# Binding a Pseudomonas DUF1652 protein with a helical minibinder

The starting design was a minibinder of 89 residues, modelled against a largely helical surface of a DUF1652 domain-containing protein from Pseudomonas. All structures and outcomes described here came from computation, and none from experiment.

Target sequence: MRNRVERMSLCSYVQAFFPMNFDVTLDRSDVNPDHRVLTVRDAVTHNTAVYEGPLLAIIDICSMGDIAARMCSQLAEQATGPRKSHLEMRQRA

Starting binder sequence: SEAERALLAFFREDPAEFSKIQRLIIGLIRRKAEKAGEPDFYSRERVKEQLRSIDEEELKAFARETLSPEEAERFLRRIKEAIELIRSL

Structure prediction before any mutation:
Amino acid sequence: MRNRVERMSLCSYVQAFFPMNFDVTLDRSDVNPDHRVLTVRDAVTHNTAVYEGPLLAIIDICSMGDIAARMCSQLAEQATGPRKSHLEMRQRA
Amino acid sequence: SEAERALLAFFREDPAEFSKIQRLIIGLIRRKAEKAGEPDFYSRERVKEQLRSIDEEELKAFARETLSPEEAERFLRRIKEAIELIRSL
């Protein structure tokens, strides 16, 4: 029960750094019990970014901000499709 | 460090309260940035600058606006300590 509350609370906190349409999950590392594995998935493109690091880096609001900025950059680089979206945006203007 | 140990203790003692307080702070930073017409981004230096500009009464007012009365009153006792702890990181 306490472990579920911890994970849900941490997930809720981390979600605040990402758009609401991103799926955020947090798991314990299988290799290092002091680490967490943060996975963020863009629900539209299905692209994912993964961060593994110490719990302290995640609960530190400044560190988490930097982590989130880097993960969002990774997701943006992965967004190679749909290629037609650029043409569609021009047509809509 | 002492600030890092205090942060871990806060999270371990009450993860739900930790999450709610931190989300209030992030929410206030975002709202202030939006009102200023500034880009919303989370760099380490930008977050620290915004944390320094938050005063205790401003965050308390935001908490009363966004939370139930029971939750807001509970967090009012800890908001000053939480801000000071976060600023020390």

The binder's helix 1 lay against target Glu6, Leu10, Leu55, Leu56, Ile59 and Asp60. Helix 2 ran along target Ser9, Ser12, Tyr13, Ala16 and Phe17, while helix 3 and the binder's C-terminal end gathered around target Asp60, Ile61 and Cys62. Each mutant was built from, and compared with, the best design so far, called the template. Substitutions always refer to the binder.

## Helix 2 beside target Ser9 and Tyr13

After p.Ser19Phe, the interface was plausibly far less stable. Binder Ser19 had rested against target Ser9 and hydrogen-bonded to the backbone of Ser9 and Tyr13. Phenylalanine is much larger and has no hydroxyl, which probably suited this close polar contact poorly. The mutant could not be placed reliably on the target.

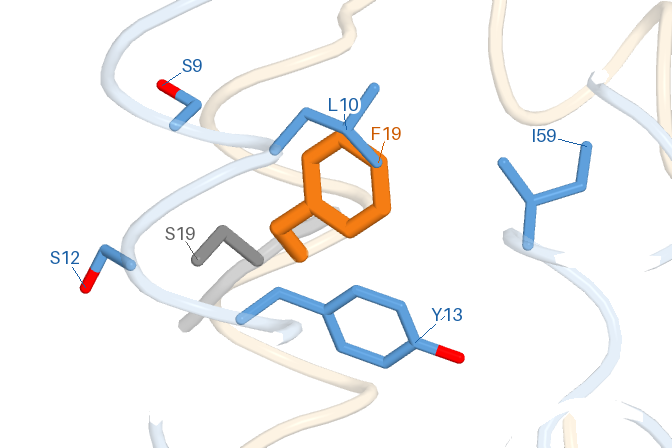
Binder p.Ser19Phe near target Ser9, Ser12 and Tyr13, with the old side chain gray, the new one orange and target residues blue. In every panel, a dashed line is a polar contact in that particular model; the discussion ignores those that don't recur across predictions.

For p.Ala16Thr, the prediction was a neutral change. Binder residue 16 hydrogen-bonded to target Ser9 through its backbone, so threonine could keep the bond that alanine had made. A new backbone hydrogen bond from binder Arg12 to target Arg2 brought no clear advantage, and the template stayed.

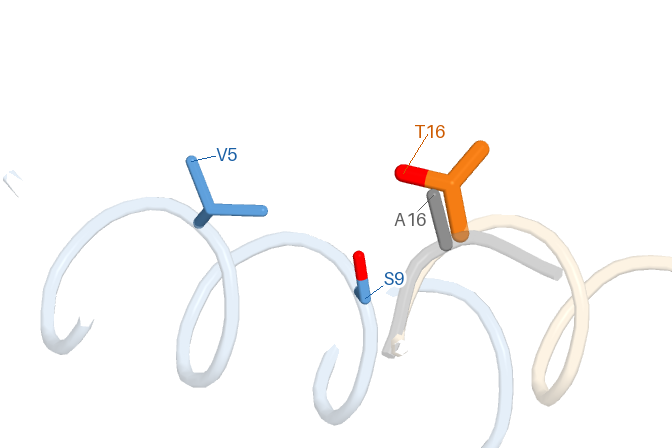
Binder p.Ala16Thr with target Val5 and Ser9.

The binder carrying p.Phe18Arg was predicted to bind far more weakly than the template. Its Phe18 had nestled against target Tyr13 and Ile59, whereas the mutant found no dependable binding position. A charged group is costly to bury between aromatic and aliphatic side chains, a likely reason for the loss.

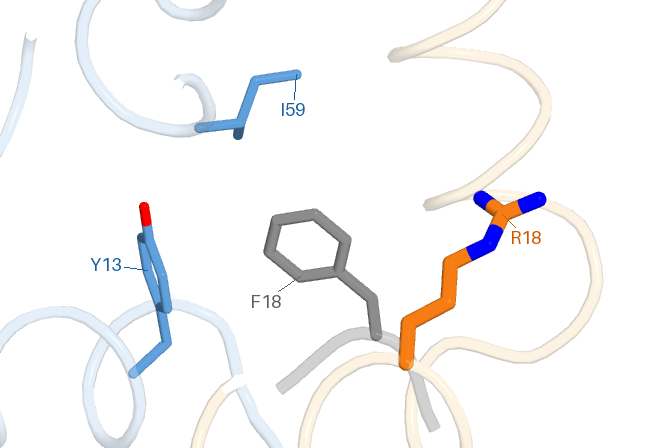
Binder p.Phe18Arg with target Tyr13 and Ile59.

## Helix 3 and the meeting of helices 1 and 2

Once p.Arg44His was made, the modelled interaction remained about as strong as in the template. Binder Arg44, in helix 3, had no lasting target contact, and histidine only grazed target Asp66. Little seemed to depend on this side chain at that stage, and arginine was retained.

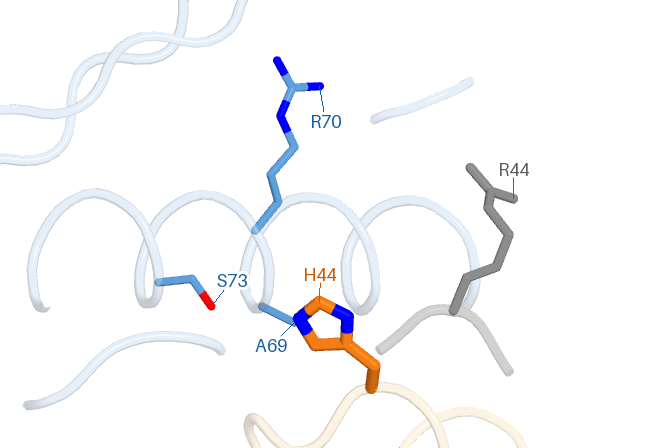
Binder p.Arg44His near target Ala69, Arg70 and Ser73, with the old binder superposed on the new pose.

Applied together, p.Ser19Tyr and p.Val47Trp were predicted to be detrimental to binding. Binder Tyr19 touched target Ser9, Leu10 and Tyr13 but lacked the serine's hydrogen bonds. In helix 3, Val47 had touched only target Cys62; tryptophan also reached Phe17, Ile61 and Gly65 and hydrogen-bonded to the Ile61 backbone. Meanwhile, binder Phe11 lost target Glu6 and Leu10, and binder Ala16 lost its bond to Ser9. The bulkier pair may have gained surface by unseating neighbors.

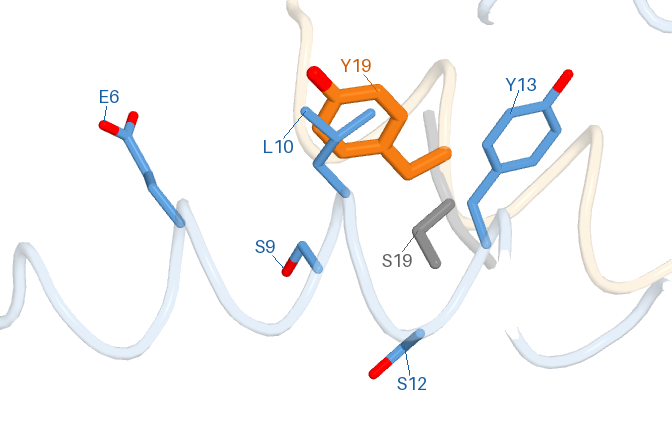
Binder p.Ser19Tyr with target Ser9, Leu10 and Tyr13.

With p.Phe11Lys and p.Phe18Gly, the interface was plausibly much less stable. Binder Phe11, in helix 1, had covered target Glu6, Leu10, Leu55 and Ile59, adjoining the patch held by Phe18. Lysine brought charge to a mostly nonpolar surface, while glycine removed a ring and tends to loosen helices. No trustworthy complex emerged, and either substitution could have been responsible.

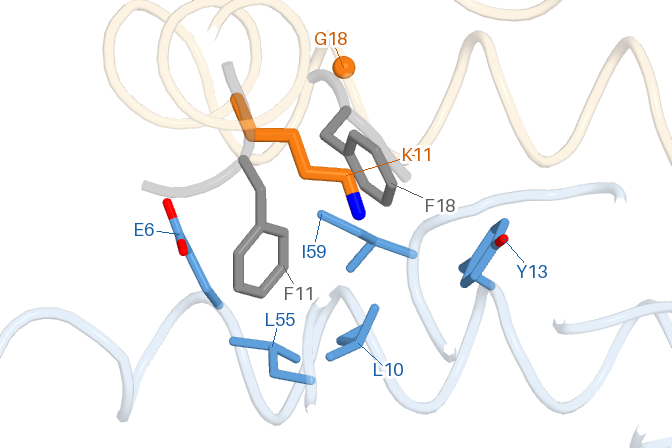
Binder p.Phe11Lys and p.Phe18Gly with target Leu10, Tyr13, Leu55 and Ile59.

The pairing of p.Pro15Val and p.Arg23Leu amounted to a large predicted setback. In helix 2, Val15 touched target Glu6 as proline had. Leu23 lay against target Ser12 and Tyr13 but could not reproduce arginine's hydrogen bond to Ser12. Binder Ala16 also lost its bond to target Ser9, although binder Gln22 gained one to the Ile59 backbone. Losing the polar links to the two target serines may have driven the decline.

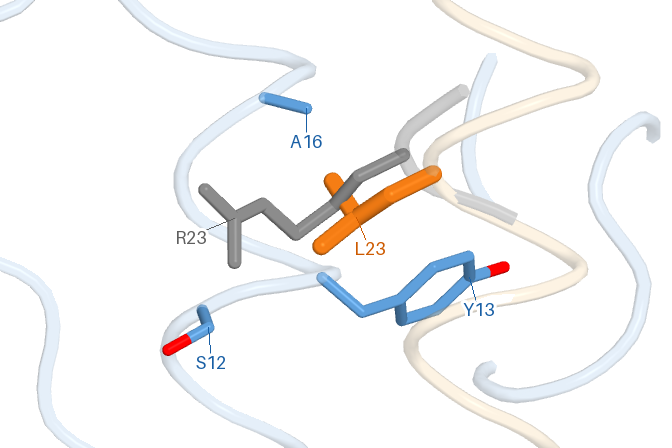
Binder p.Arg23Leu with target Ser12, Tyr13 and Ala16.

A binder bearing p.Phe11His and p.Ser19Met fell far short of the template in predicted binding, and its placement was too uncertain to assign contacts. Histidine offered a more polar ring to the patch around target Leu10, Leu55 and Ile59, and methionine lacked the hydroxyl that had bonded to the target backbone. Their separate effects remained unknown.

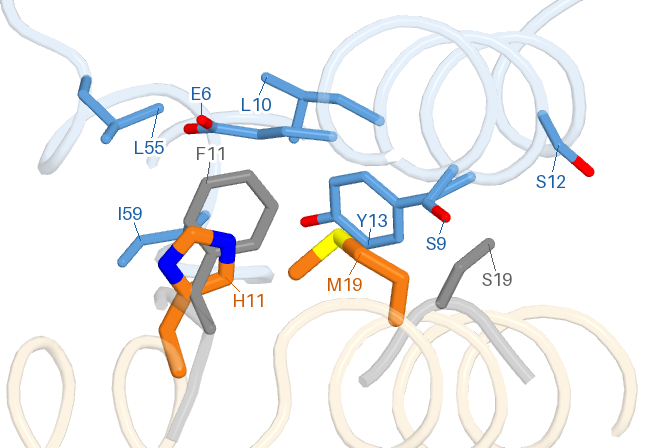
Binder p.Ser19Met and p.Phe11His with target Ser9, Leu10, Tyr13 and Ile59.

## The surface around target Phe17 and Ile61

Once p.Tyr42Phe was made, the computed interaction was strengthened. Binder Tyr42, in the loop before helix 3, had leaned on target Phe17; phenylalanine kept that contact and added Ile61 and Gly65. Without its hydroxyl, the ring presumably settled more easily onto this nonpolar surface. Binder Gln22 also reached target Ile61, and binder Arg44 formed a salt bridge with target Asp60, while binder Lys48 left target Cys62. This mutant became the template.

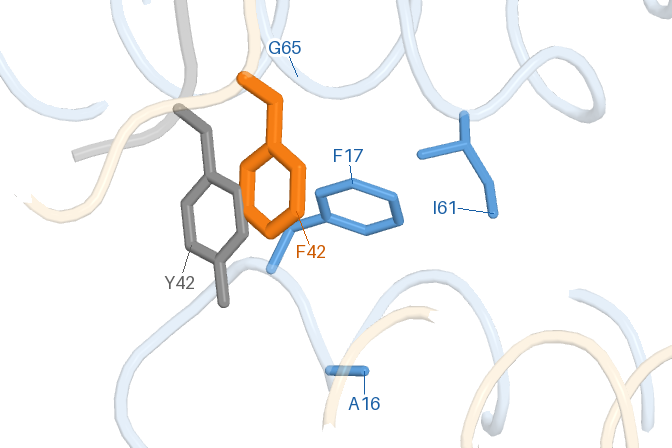
Binder p.Tyr42Phe with target Phe17, Ile61 and Gly65.

On this new template, p.Ile26Ser was predicted to be highly detrimental to binding. Binder Ile26, in helix 2, had filled the space among target Tyr13, Ala16, Phe17 and Ile61. Serine merely brushed Ala16 and Ile61, probably leaving a hydrophobic hollow underfilled. Target Ile61 also exchanged its contact with binder Gln22 for one with binder Ile86.

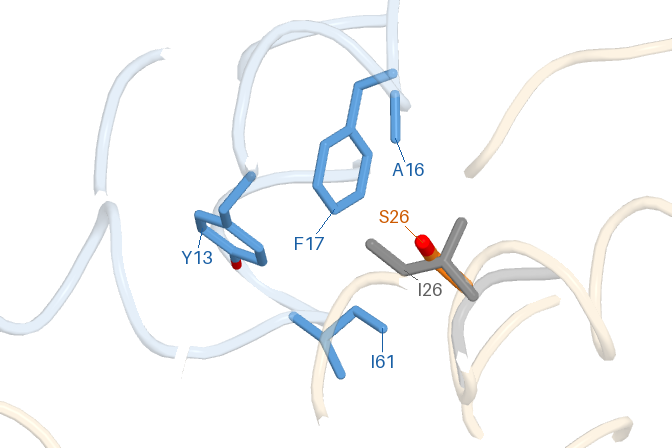
Binder p.Ile26Ser with target Tyr13, Ala16, Phe17 and Ile61.

## Helix 1 along target Leu56, Ile59 and Asp60

After p.Glu4Val and p.Leu7Arg, the interface was plausibly less stable. Binder Val4 touched target Leu56 as glutamate had, but Arg7 only skimmed target Ile59 and Asp60, where leucine had sat firmly. Binder Phe11 lost target Ile59, binder Ile26 lost target Ile61, and the salt bridge from binder Arg44 disappeared. Binder Lys48 regained target Cys62.

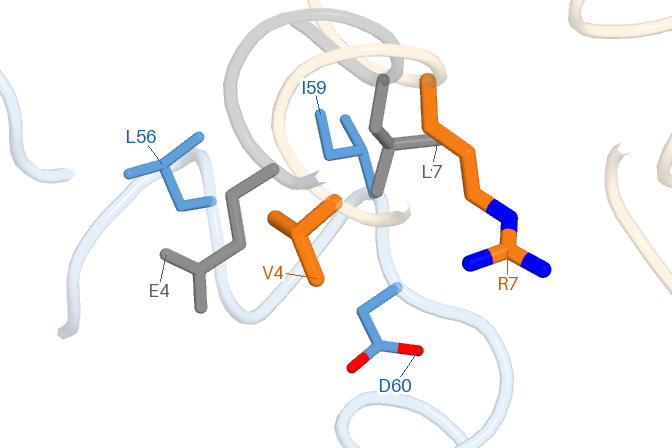
Binder p.Leu7Arg and p.Glu4Val with target Leu56, Ile59 and Asp60.

Alone, p.Leu7Arg was also a predicted setback, so it was sufficient to do harm. The arginine touched target Ile59 but formed no salt bridge with nearby Asp60, suggesting that leucine's nonpolar fit mattered more than an opposite charge. Binder Glu4 lost target Leu56, and binder Arg44 lost target Asp60 and Cys62. Binder Arg30 gained a hydrogen bond to the target Phe17 backbone, and binder Arg12 paired with target Glu6 but approached the like-charged target Arg36.

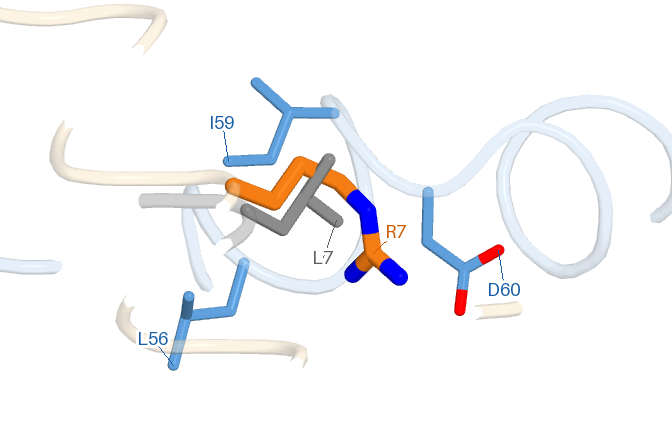
Binder p.Leu7Arg with target Leu56, Ile59 and Asp60.

## Around target Ile61 and the flanks of the site

The binder carrying p.Gln22Asn and p.Val47Met outperformed the template in predicted binding. In helix 2, the shorter Asn22 kept target Tyr13 but gave up Ile61. In helix 3, Met47 extended valine's contact with target Cys62 to Ile61, which binder Ile86 now touched too. A flexible, nonpolar methionine may have suited Ile61 better than a polar amide, although neither substitution was tested alone. Both were carried forward in the new template.

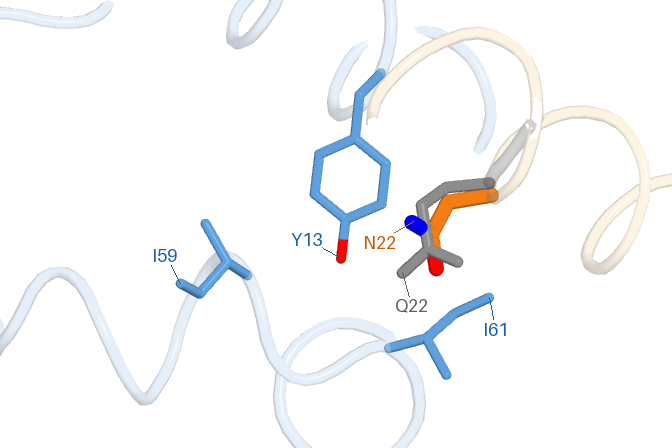
Binder p.Gln22Asn with target Tyr13, Ile59 and Ile61.

With p.Lys20Glu in place, the modelled interaction was undermined. Neither lysine nor glutamate at this helix 2 position made lasting contact with the target. Binder Arg23 shifted its hydrogen bond to the backbone of target Ser12, and binder Arg44 lost target Cys62. These small changes did not clearly explain the result.

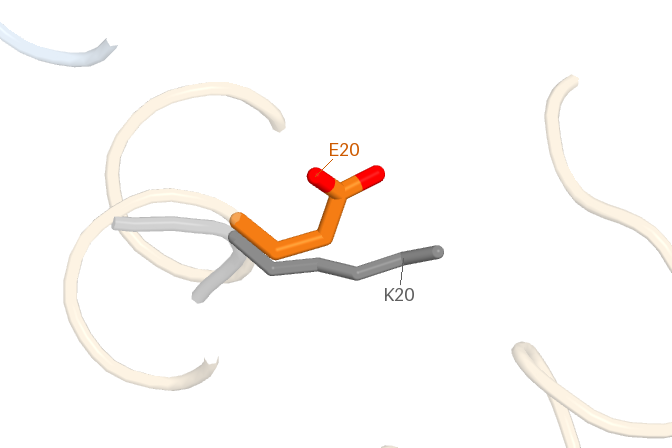
Binder p.Lys20Glu, with no target residue close enough to be drawn.

In combination, p.Ile26Val and p.Ile86Thr were predicted to be detrimental to binding. Binder Val26 kept target Ala16, Phe17 and Ile61 but no longer reached Tyr13. In helix 5, Thr86 still touched target Ile61, though with a more polar side chain, and binder Arg44 lost target Cys62. As with serine at position 26, reduced hydrophobic filling was a likely cause, but the threonine may have contributed.

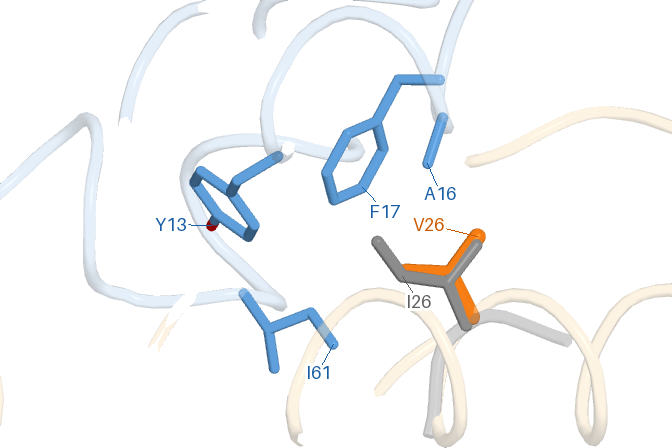
Binder p.Ile26Val with target Tyr13, Ala16, Phe17 and Ile61.

After p.Glu4Gln, the interface was plausibly as stable as before. Binder Gln4 lay against target Leu56 just as glutamate had, suggesting that this helix 1 contact did not need the charge. The template was unchanged.

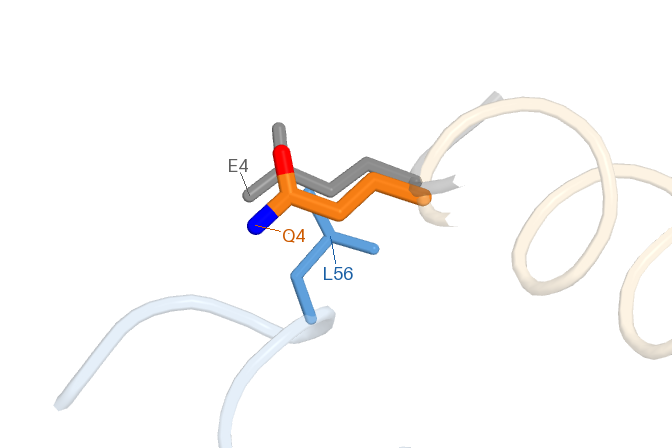
Binder p.Glu4Gln with target Leu56.

## What the target wanted from a binder

The best design carried p.Gln22Asn, p.Tyr42Phe and p.Val47Met. It had a confidently modelled interface and was predicted to bind far better than the starting design.

Final binder sequence: SEAERALLAFFREDPAEFSKINRLIIGLIRRKAEKAGEPDFFSRERMKEQLRSIDEEELKAFARETLSPEEAERFLRRIKEAIELIRSL

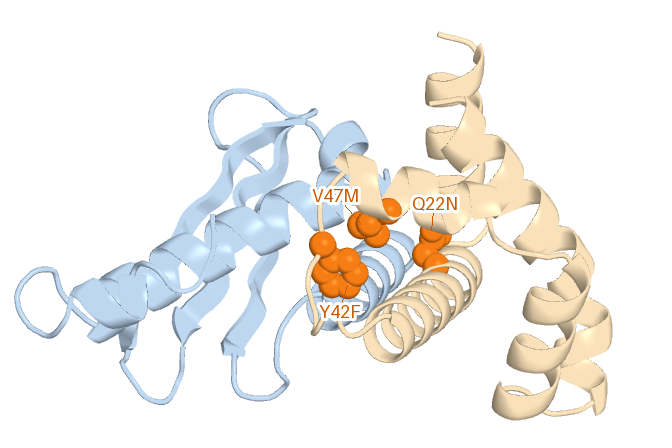
The final complex, with the target pale blue, the binder pale orange and the side chains that differ from the start as orange spheres.

The predictions favored a continuous hydrophobic face on the binder: Leu7, Phe11 and Phe18 around target Ile59, and a full-sized Ile26 among target Tyr13, Ala16, Phe17 and Ile61. They preferred a ring without a hydroxyl at binder position 42, beside target Phe17, and the pairing of Asn22 with Met47, which reached target Ile61 and Cys62.

Along target Ser9 and Ser12, the favored designs kept hydrogen bonds from the binder's small Ser19, its Arg23 and the backbone of residue 16. Conservative changes at binder positions 4 and 16 were tolerated, as was histidine at 44 in the starting design. The predictions argued against arginine at 7 or 18, a bulky residue at 19, a smaller one at 26, and charge reversal at 20, even though that position made no lasting contact with the target.